Interviewer: A tyrosine in a loop of the target, an MmcQ-like protein from Pseudomonadota, meets both chains of this antibody Fv.

The target is: MNKHTVTEYLLKKPYTSVSQPFGEGVDVFKVKDKMFATFSLGSGKEKGTNGKMAGHYCINLKCEPNEALALRDIFDAVIPGYHMNKKLWNTVILDGSMPQGEIERMIDNSYLLVVSKMTKKDREIISIQL

The starting design is: VH: QVQLQESGPGLVKPSETLSLTCTVSGFPNNKRSVHWVRQAPGKGLEWLGVINYKGLTIYNTPFTSRLTISVDTSKNQFSLKLSSVTAADTAVYYCARLEPQLLLHWGQGTLVTVSS VL: EIVLTQSPDFQSVTPKEKVTITCRASQSVGNLLHWYQQKPDQSPKLLIKHASFLESGIPSRFSGSGSGTDFTLTINSLEAEDAATYYCQQGYGDELTFGQGTKLEIK

A model of the two together, with the target as the first chain:
Amino acid sequence: MNKHTVTEYLLKKPYTSVSQPFGEGVDVFKVKDKMFATFSLGSGKEKGTNGKMAGHYCINLKCEPNEALALRDIFDAVIPGYHMNKKLWNTVILDGSMPQGEIERMIDNSYLLVVSKMTKKDREIISIQL
Amino acid sequence: QVQLQESGPGLVKPSETLSLTCTVSGFPNNKRSVHWVRQAPGKGLEWLGVINYKGLTIYNTPFTSRLTISVDTSKNQFSLKLSSVTAADTAVYYCARLEPQLLLHWGQGTLVTVSS
Amino acid sequence: EIVLTQSPDFQSVTPKEKVTITCRASQSVGNLLHWYQQKPDQSPKLLIKHASFLESGIPSRFSGSGSGTDFTLTINSLEAEDAATYYCQQGYGDELTFGQGTKLEIK
């Protein structure tokens, strides 16, 4: 997957918008007003990541804590969330090692987890568009 | 390839109920929502409402008392009923199927004339 | 209700010229703003999604920009087949709304 296909996959989620609140180079995706993904190109200056992000597009995704730990054990490309709460977020390094279907599943799960915490009204409105 | 086709009577008398069907084919799965949009002659597009495969609806607010949108998932058919019609309801009626909140696939439209 | 106001309502244009159409929303819609082209006796066709993303199969002379309340559709080097009515549509609100339309004609 590349920048264009990941961005398109994220934006087709209901009520999803993108902005750069941290400046250029980091795209933040929100469902209504709640962040569910960030997307950026690793510069190689990411501290505490052993250089794994350098030269790769990386996506931060929200994840249930126990599943987050399990995914990090299963996939070398999944690390604790960079510049995010490391209990609640993973960084997925798009280095070609992960199946596209698994990346998409992790995106879907992040989106749905964020939606699950919304008001009943917002959940109902979003569910009509799912 | 997704295809949508509207069908129904082209002429409806004032005060009666306009009734249309949208038949949808080519869906990879039929769990997607369908929207209804109309366009009066020489006028712009007017969104009427949306229904999902579970029958949940959102209606455009001015139409809530007159509009019913329904679905028969066994036939991949979506229905629109607009009661108490007047000449102001004369329009081309479209059904459209989209990825959420965009109208990507449109039917060809069917003209409904309200006249005595 | 989120009202979308397009400008201009109508424009007569010469082929090869650059055309700009604007859409202003009554409240912020983020980037949940889409553009459609409708030719006479045809269904609308999606051109631009999420303010700036060109739909597959749409010529590169079409582009979109903006976020929040102010959006622009641009046609670089207008072609004869671009004579049509153009609509913006927001997907931010619970109910969808369209702009009133902008009709382009060829001189």

What are the comparisons based on?

Designer: Structures and binding changes alike are computed predictions, not laboratory measurements. Numbering runs sequentially along each chain, antibody residues are marked heavy or light, and the parent is the best design so far.

Interviewer: Light His50 lies against target Leu11 and hydrogen-bonds to its backbone. Would changing histidine 50 to methionine disrupt binding?

Designer: Yes, predicted binding is weaker, so the parent stays. No reliable pose emerges, but methionine cannot supply histidine's hydrogen bond, which may explain the loss.

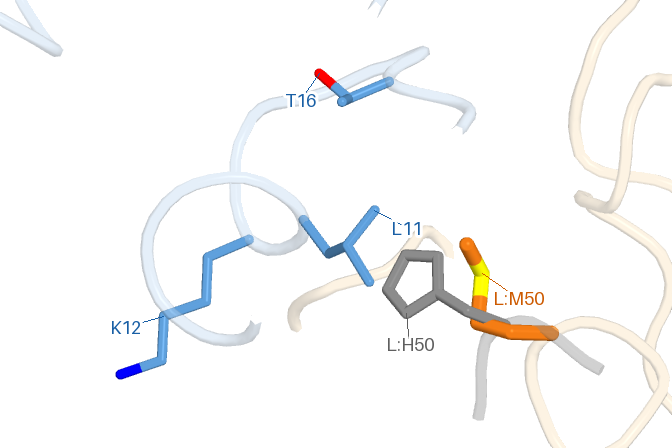
Light histidine 50 to methionine near target Leu11, Lys12 and Thr16, with the old side chain gray, the new one orange and target residues blue. Only one of the repeated predictions is pictured each time, with dashes for its possible hydrogen bonds; the text goes by what most predictions agree on, which may be fewer bonds.

Interviewer: Heavy Pro100 rests on target Pro14 and Gln129. How does proline 100 to serine stack up against the parent?

Designer: Ahead in predicted binding, so it becomes the parent. Serine only grazes target Lys12 and Lys13, and heavy Gln101 leaves target Gln129. The contacts don't explain the gain; perhaps the loop settles better without proline's rigid ring.

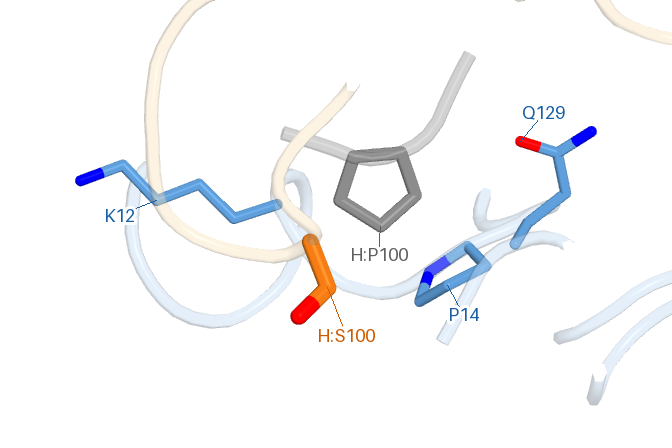
Heavy proline 100 to serine, with target Lys12, Pro14 and Gln129.

Interviewer: Light Asn31 sits against target Ser17. What does asparagine 31 to glutamine do to binding?

Designer: It greatly weakens predicted binding, and asparagine stays. The pose is too uncertain to read. Both residues are amides, so glutamine's extra length is the likely problem.

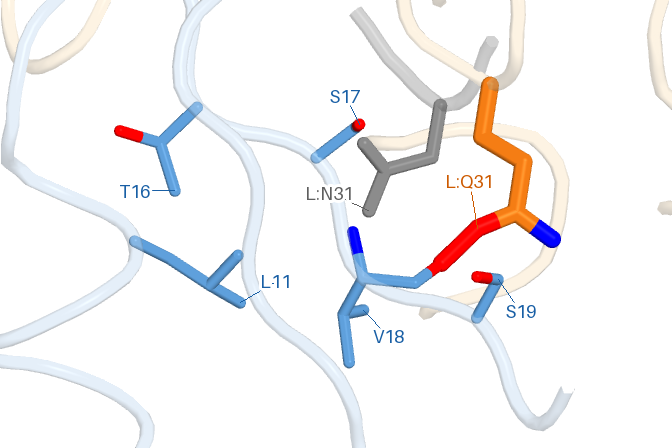
Light asparagine 31 to glutamine, with target Thr16, Ser17 and Val18.

Interviewer: One design combines light phenylalanine 53 to threonine, glycine 93 to serine and leucine 96 to proline. The phenylalanine covers target Thr7 and Leu11, while the glycine brushes target Tyr15 and the leucine target Gln129. Would these disrupt binding?

Designer: Yes, severely in the prediction, and none is kept. There is no dependable pose. Losing the aromatic ring or reshaping light CDR3 could each hurt, but their effects can't be separated.

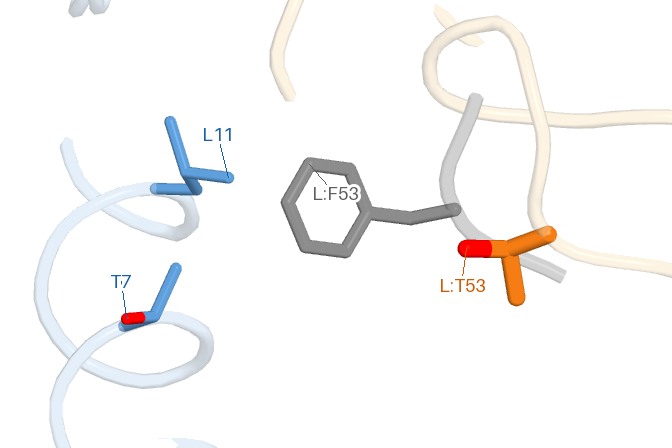
Light phenylalanine 53 to threonine, with target Thr7 and Leu11.

Interviewer: Heavy Ser100 just reaches target Lys12 and Lys13. How does serine 100 to tyrosine compare with the parent?

Designer: Roughly level in predicted binding, so serine remains. The ring leans on target Lys12, apparently for no net benefit.

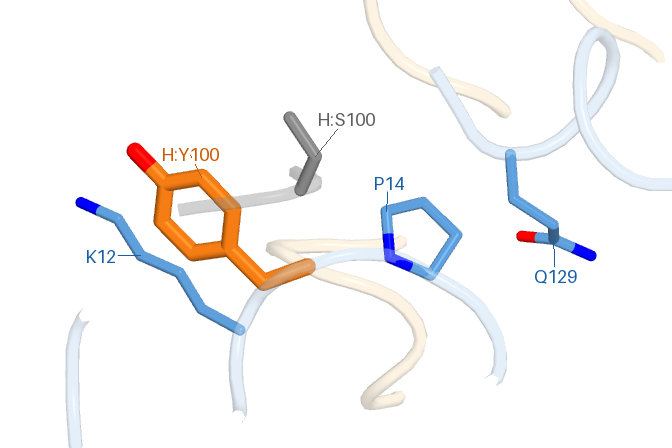
Heavy serine 100 to tyrosine, with target Lys12, Pro14 and Gln129.

Interviewer: Light Gly30 has no consistent contact with the target. What does glycine 30 to alanine do?

Designer: It strengthens predicted binding and is carried forward. Alanine only skims target Ser17, but light Tyr92 gains a hydrogen bond to target Asp33, and light Asp94 a salt bridge to target Lys121. Being less flexible than glycine, alanine may steady its loop and the neighboring one.

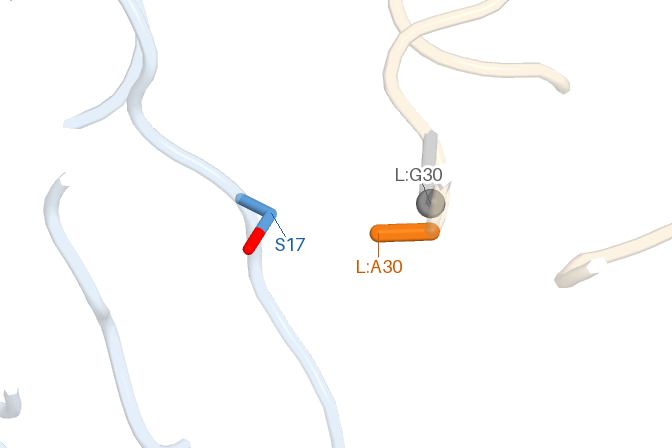
Light glycine 30 to alanine, with target Ser17.

Interviewer: Light Leu32 lies across target Tyr15, Thr16 and Ser17. Would leucine 32 to lysine disrupt binding?

Designer: Yes, computed binding falls sharply, so leucine stays. Lysine hydrogen-bonds to the target backbone at Leu11, Lys13 and Thr16, but packs only against Thr16. Elsewhere, heavy Gln101 loses target Pro14, light Asn31 loses target Ser17, and light Tyr92 loses its bond to target Asp33. The new bonds probably cannot repay the lost packing and the cost of burying a charge.

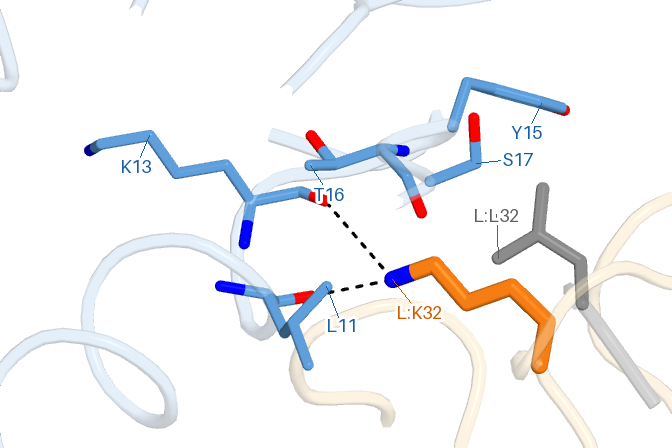
Light leucine 32 to lysine, with target Leu11, Lys13, Tyr15, Thr16 and Ser17.

Interviewer: Heavy Leu98 makes glancing contact with target Gln129. How does leucine 98 to glycine stack up?

Designer: Ahead in the prediction, making it the new parent. Glycine has no lasting target contact, but heavy Glu99 now rests on target Lys12. Heavy Asn52 shifts its hydrogen bond from the backbone of target Ser127 to that of Ile128, and the salt bridge to target Lys121 goes. The benefit seems indirect, perhaps from giving heavy CDR3 room to move.

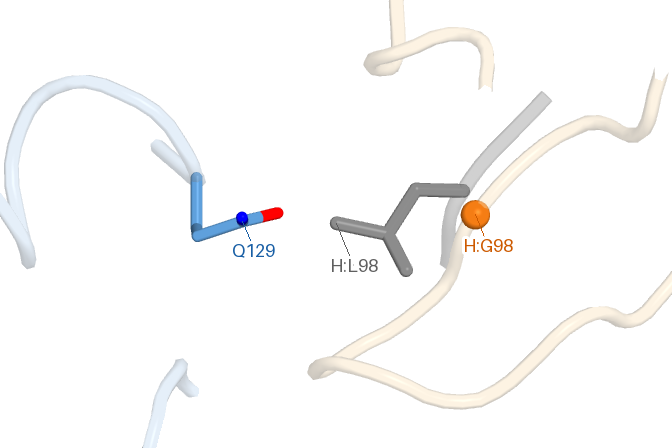
Heavy leucine 98 to glycine, with target Gln129.

Interviewer: Besides that hydrogen bond, heavy Asn52 presses against target Ile128. What does asparagine 52 to glutamate do?

Designer: It weakens modelled binding greatly and is dropped. Glutamate still touches target Ile128, but the bond disappears, as does heavy Glu99's contact with target Lys12. Heavy Val50 reaching target Ile128 and light Gly93 bonding to target Tyr15 don't compensate. The target backbone here probably needs a hydrogen-bond donor, which glutamate's side chain lacks.

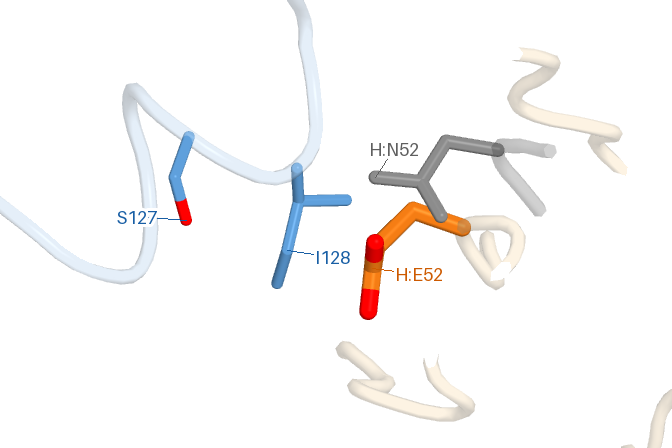
Heavy asparagine 52 to glutamate, with target Ser127 and Ile128.

Interviewer: Heavy Gln101 sits against target Tyr15 and Gln129 in this parent. Would glutamine 101 to arginine disrupt binding?

Designer: Yes, the predicted loss is large, and glutamine stays. Arginine keeps both contacts, light Tyr92 and Asp94 gain bonds to target Tyr15, and heavy Leu56 reaches target Glu124. However, heavy Asn52 loses its hydrogen bond, and heavy Glu99 and light Asn31 lose their packing. The longer, charged side chain may shift the whole interface.

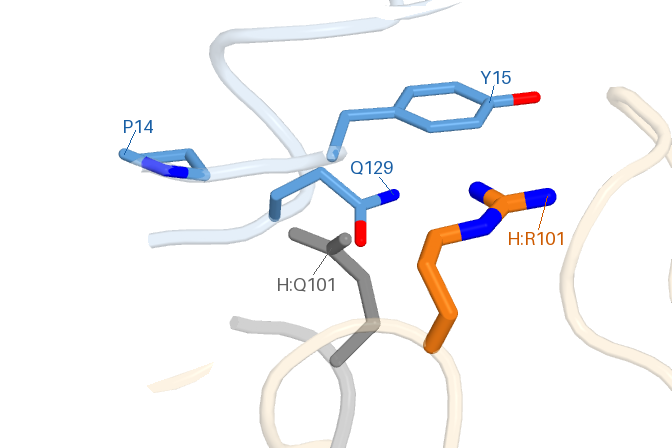
Heavy glutamine 101 to arginine, with target Pro14, Tyr15 and Gln129.

Interviewer: Heavy Ser100 now rests on target Lys12 and hydrogen-bonds to the backbone of Lys13. How does serine 100 to glutamate compare with the parent?

Designer: Far behind on predicted binding, so it isn't kept. Glutamate touches target Lys12 but lacks the backbone bond. Also lost are heavy Glu99's packing, light Lys49's salt bridge with target Glu8, and light His50's bond to target Leu11. Nearby lysines make an acid look attractive, yet fitting the backbone seems to matter more.

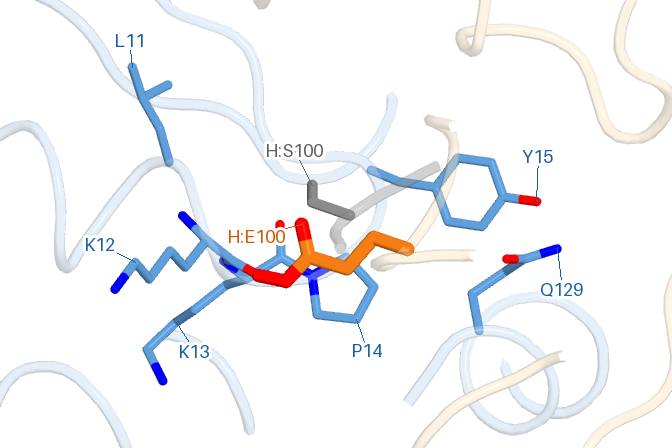
Heavy serine 100 to glutamate, with target Leu11 through Tyr15 and Gln129.

Interviewer: Take light leucine 32 to isoleucine, histidine 50 to methionine and aspartate 94 to tryptophan together. The leucine touches target Tyr15 and Ser17, the histidine bonds to target Leu11, and the aspartate pairs with target Lys32 while touching Ile125. What happens to binding?

Designer: It is predicted to weaken, and the parent stands. Isoleucine packs much as leucine does, and tryptophan spreads over target Tyr15, Lys32, Asp122, Ile125 and Ile126. But the salt bridge and histidine's bond vanish, and light Tyr92 trades target Asp33 for Lys32. Lost polar contacts may outweigh the added surface. The methionine is unfavorable alone in an earlier parent, so the other two can't be judged.

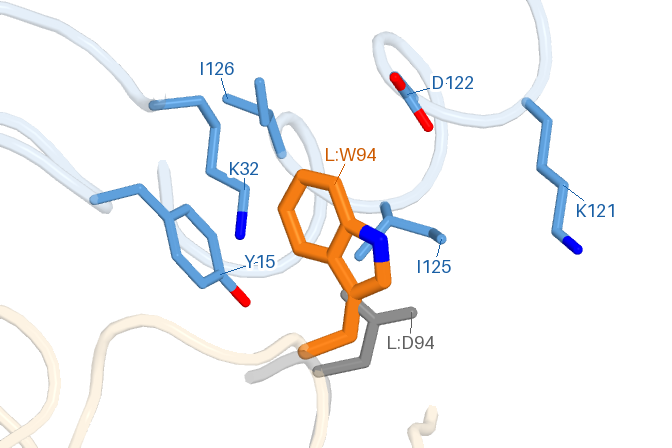
Light aspartate 94 to tryptophan, with target Tyr15, Lys32, Lys121, Asp122, Ile125 and Ile126.

Interviewer: With heavy Ser100 holding target Lys12 and the Lys13 backbone, would serine 100 to tyrosine disrupt binding in this parent?

Designer: Yes, predicted binding drops steeply, so serine stays. Tyrosine covers target Lys12, Lys13 and Pro14 without the backbone bond. Heavy Glu99 loses target Lys12, though heavy Asn52 gains a bond to target Ser127. The same replacement is about neutral when serine hardly makes contact; here it probably costs more because there is a hydrogen bond to lose.

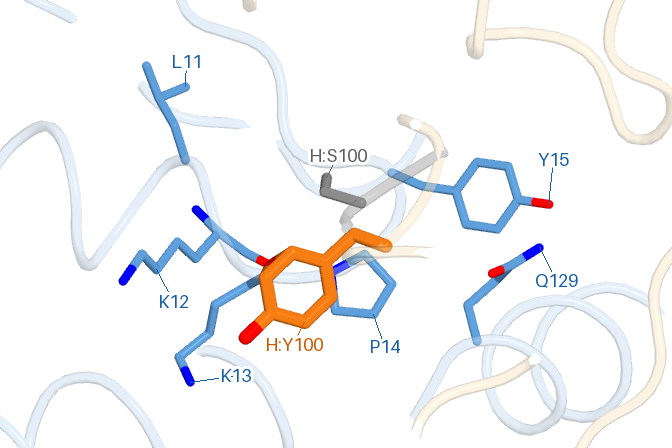
Heavy serine 100 to tyrosine, with target Leu11 through Tyr15 and Gln129.

Interviewer: Consider heavy glycine 98 to alanine with light glycine 91 to threonine and light leucine 96 to tryptophan. Light Gly91 brushes target Tyr15, and the others have no stable target contact. How does that stack up?

Designer: Ahead in predicted binding, and all three enter the parent. Tryptophan rests on target Gln129, threonine only brushes target Tyr15, and alanine makes no regular contact. Heavy Val50 meets target Ile128, the backbone of light Gly93 bonds to target Tyr15, and heavy Asn52's bond returns to target Ser127. Heavy Glu99's packing and light Lys49's salt bridge go. Tryptophan may fill a gap, but no single replacement can take the credit.

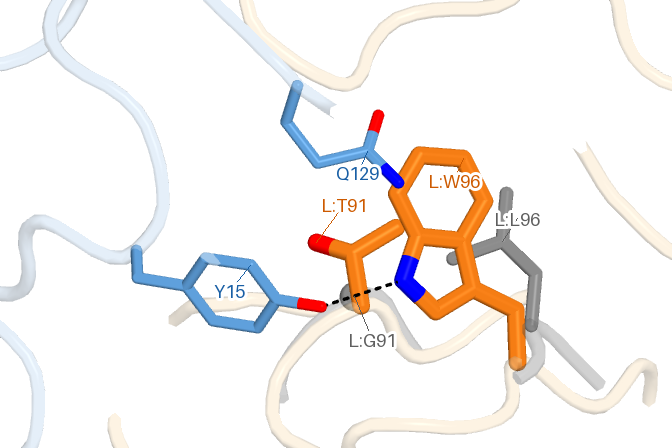
Light leucine 96 to tryptophan and glycine 91 to threonine, with target Tyr15 and Gln129.

Interviewer: Light His50 still touches target Leu11 and bonds to its backbone. What does histidine 50 to phenylalanine do?

Designer: It greatly weakens predicted binding, so histidine stays. Phenylalanine keeps the packing without the bond. Heavy Gln101's packing and light Gly93's bond, both with target Tyr15, are lost, although light Lys49 regains target Glu8 and light Phe53 reaches target His4. Together with methionine, this suggests that a hydrophobic contact can't replace histidine's hydrogen bond.

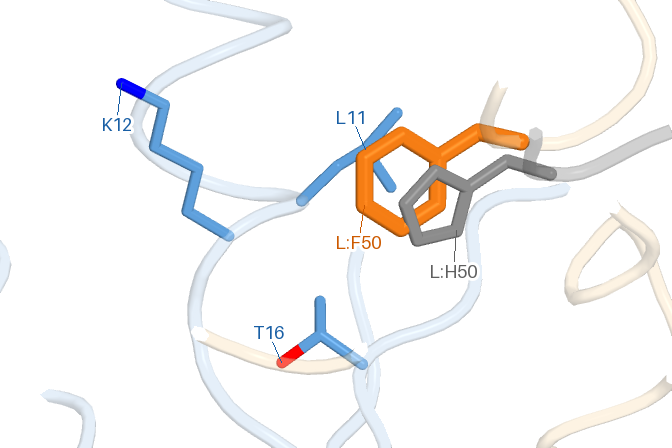
Light histidine 50 to phenylalanine, with target Leu11, Lys12 and Thr16.

Interviewer: Which design is best overall?

Designer: The one carrying heavy Ala98 and Ser100 with light Ala30, Thr91 and Trp96. Its predicted binding is far better than the starting design's, and its interface is modelled with confidence.

Its sequence is: VH: QVQLQESGPGLVKPSETLSLTCTVSGFPNNKRSVHWVRQAPGKGLEWLGVINYKGLTIYNTPFTSRLTISVDTSKNQFSLKLSSVTAADTAVYYCARAESQLLLHWGQGTLVTVSS VL: EIVLTQSPDFQSVTPKEKVTITCRASQSVANLLHWYQQKPDQSPKLLIKHASFLESGIPSRFSGSGSGTDFTLTINSLEAEDAATYYCQQTYGDEWTFGQGTKLEIK

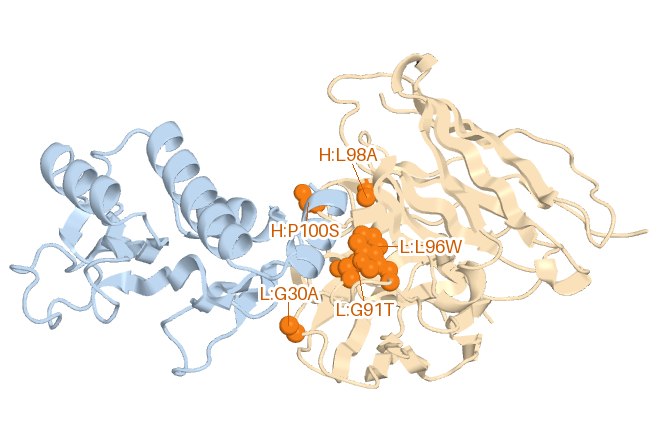
The whole final complex, with the target pale blue, the binder pale orange and side chains that differ from the start as orange spheres.

Interviewer: What does this target want from a binder?

Designer: The predictions favor polar side chains sized to hydrogen-bond with its backbone: light His50 to target Leu11, heavy Ser100 to target Lys12, heavy Gln101 to target Tyr15, light Asn31 to target Val18, and heavy Asn52 to target Ser127.

Around those, they favor hydrophobic cover. Light Leu32 spans target Tyr15 through Ser17, and heavy Val50, Leu56 and Ile58 gather around target Ile128. The best design also sets light Phe53 on target Thr7 and Leu11, light Trp96 on target Gln129, and light Asp94 between target Lys32 and Lys121, though these positions change only in combinations. At the edge, small residues at light 30 and heavy 98 seem to help indirectly.

The predictions argue against introducing charge at light 32 or heavy 52, 100 and 101, lengthening light 31, or trading a hydrogen bond to the target's backbone for hydrophobic bulk.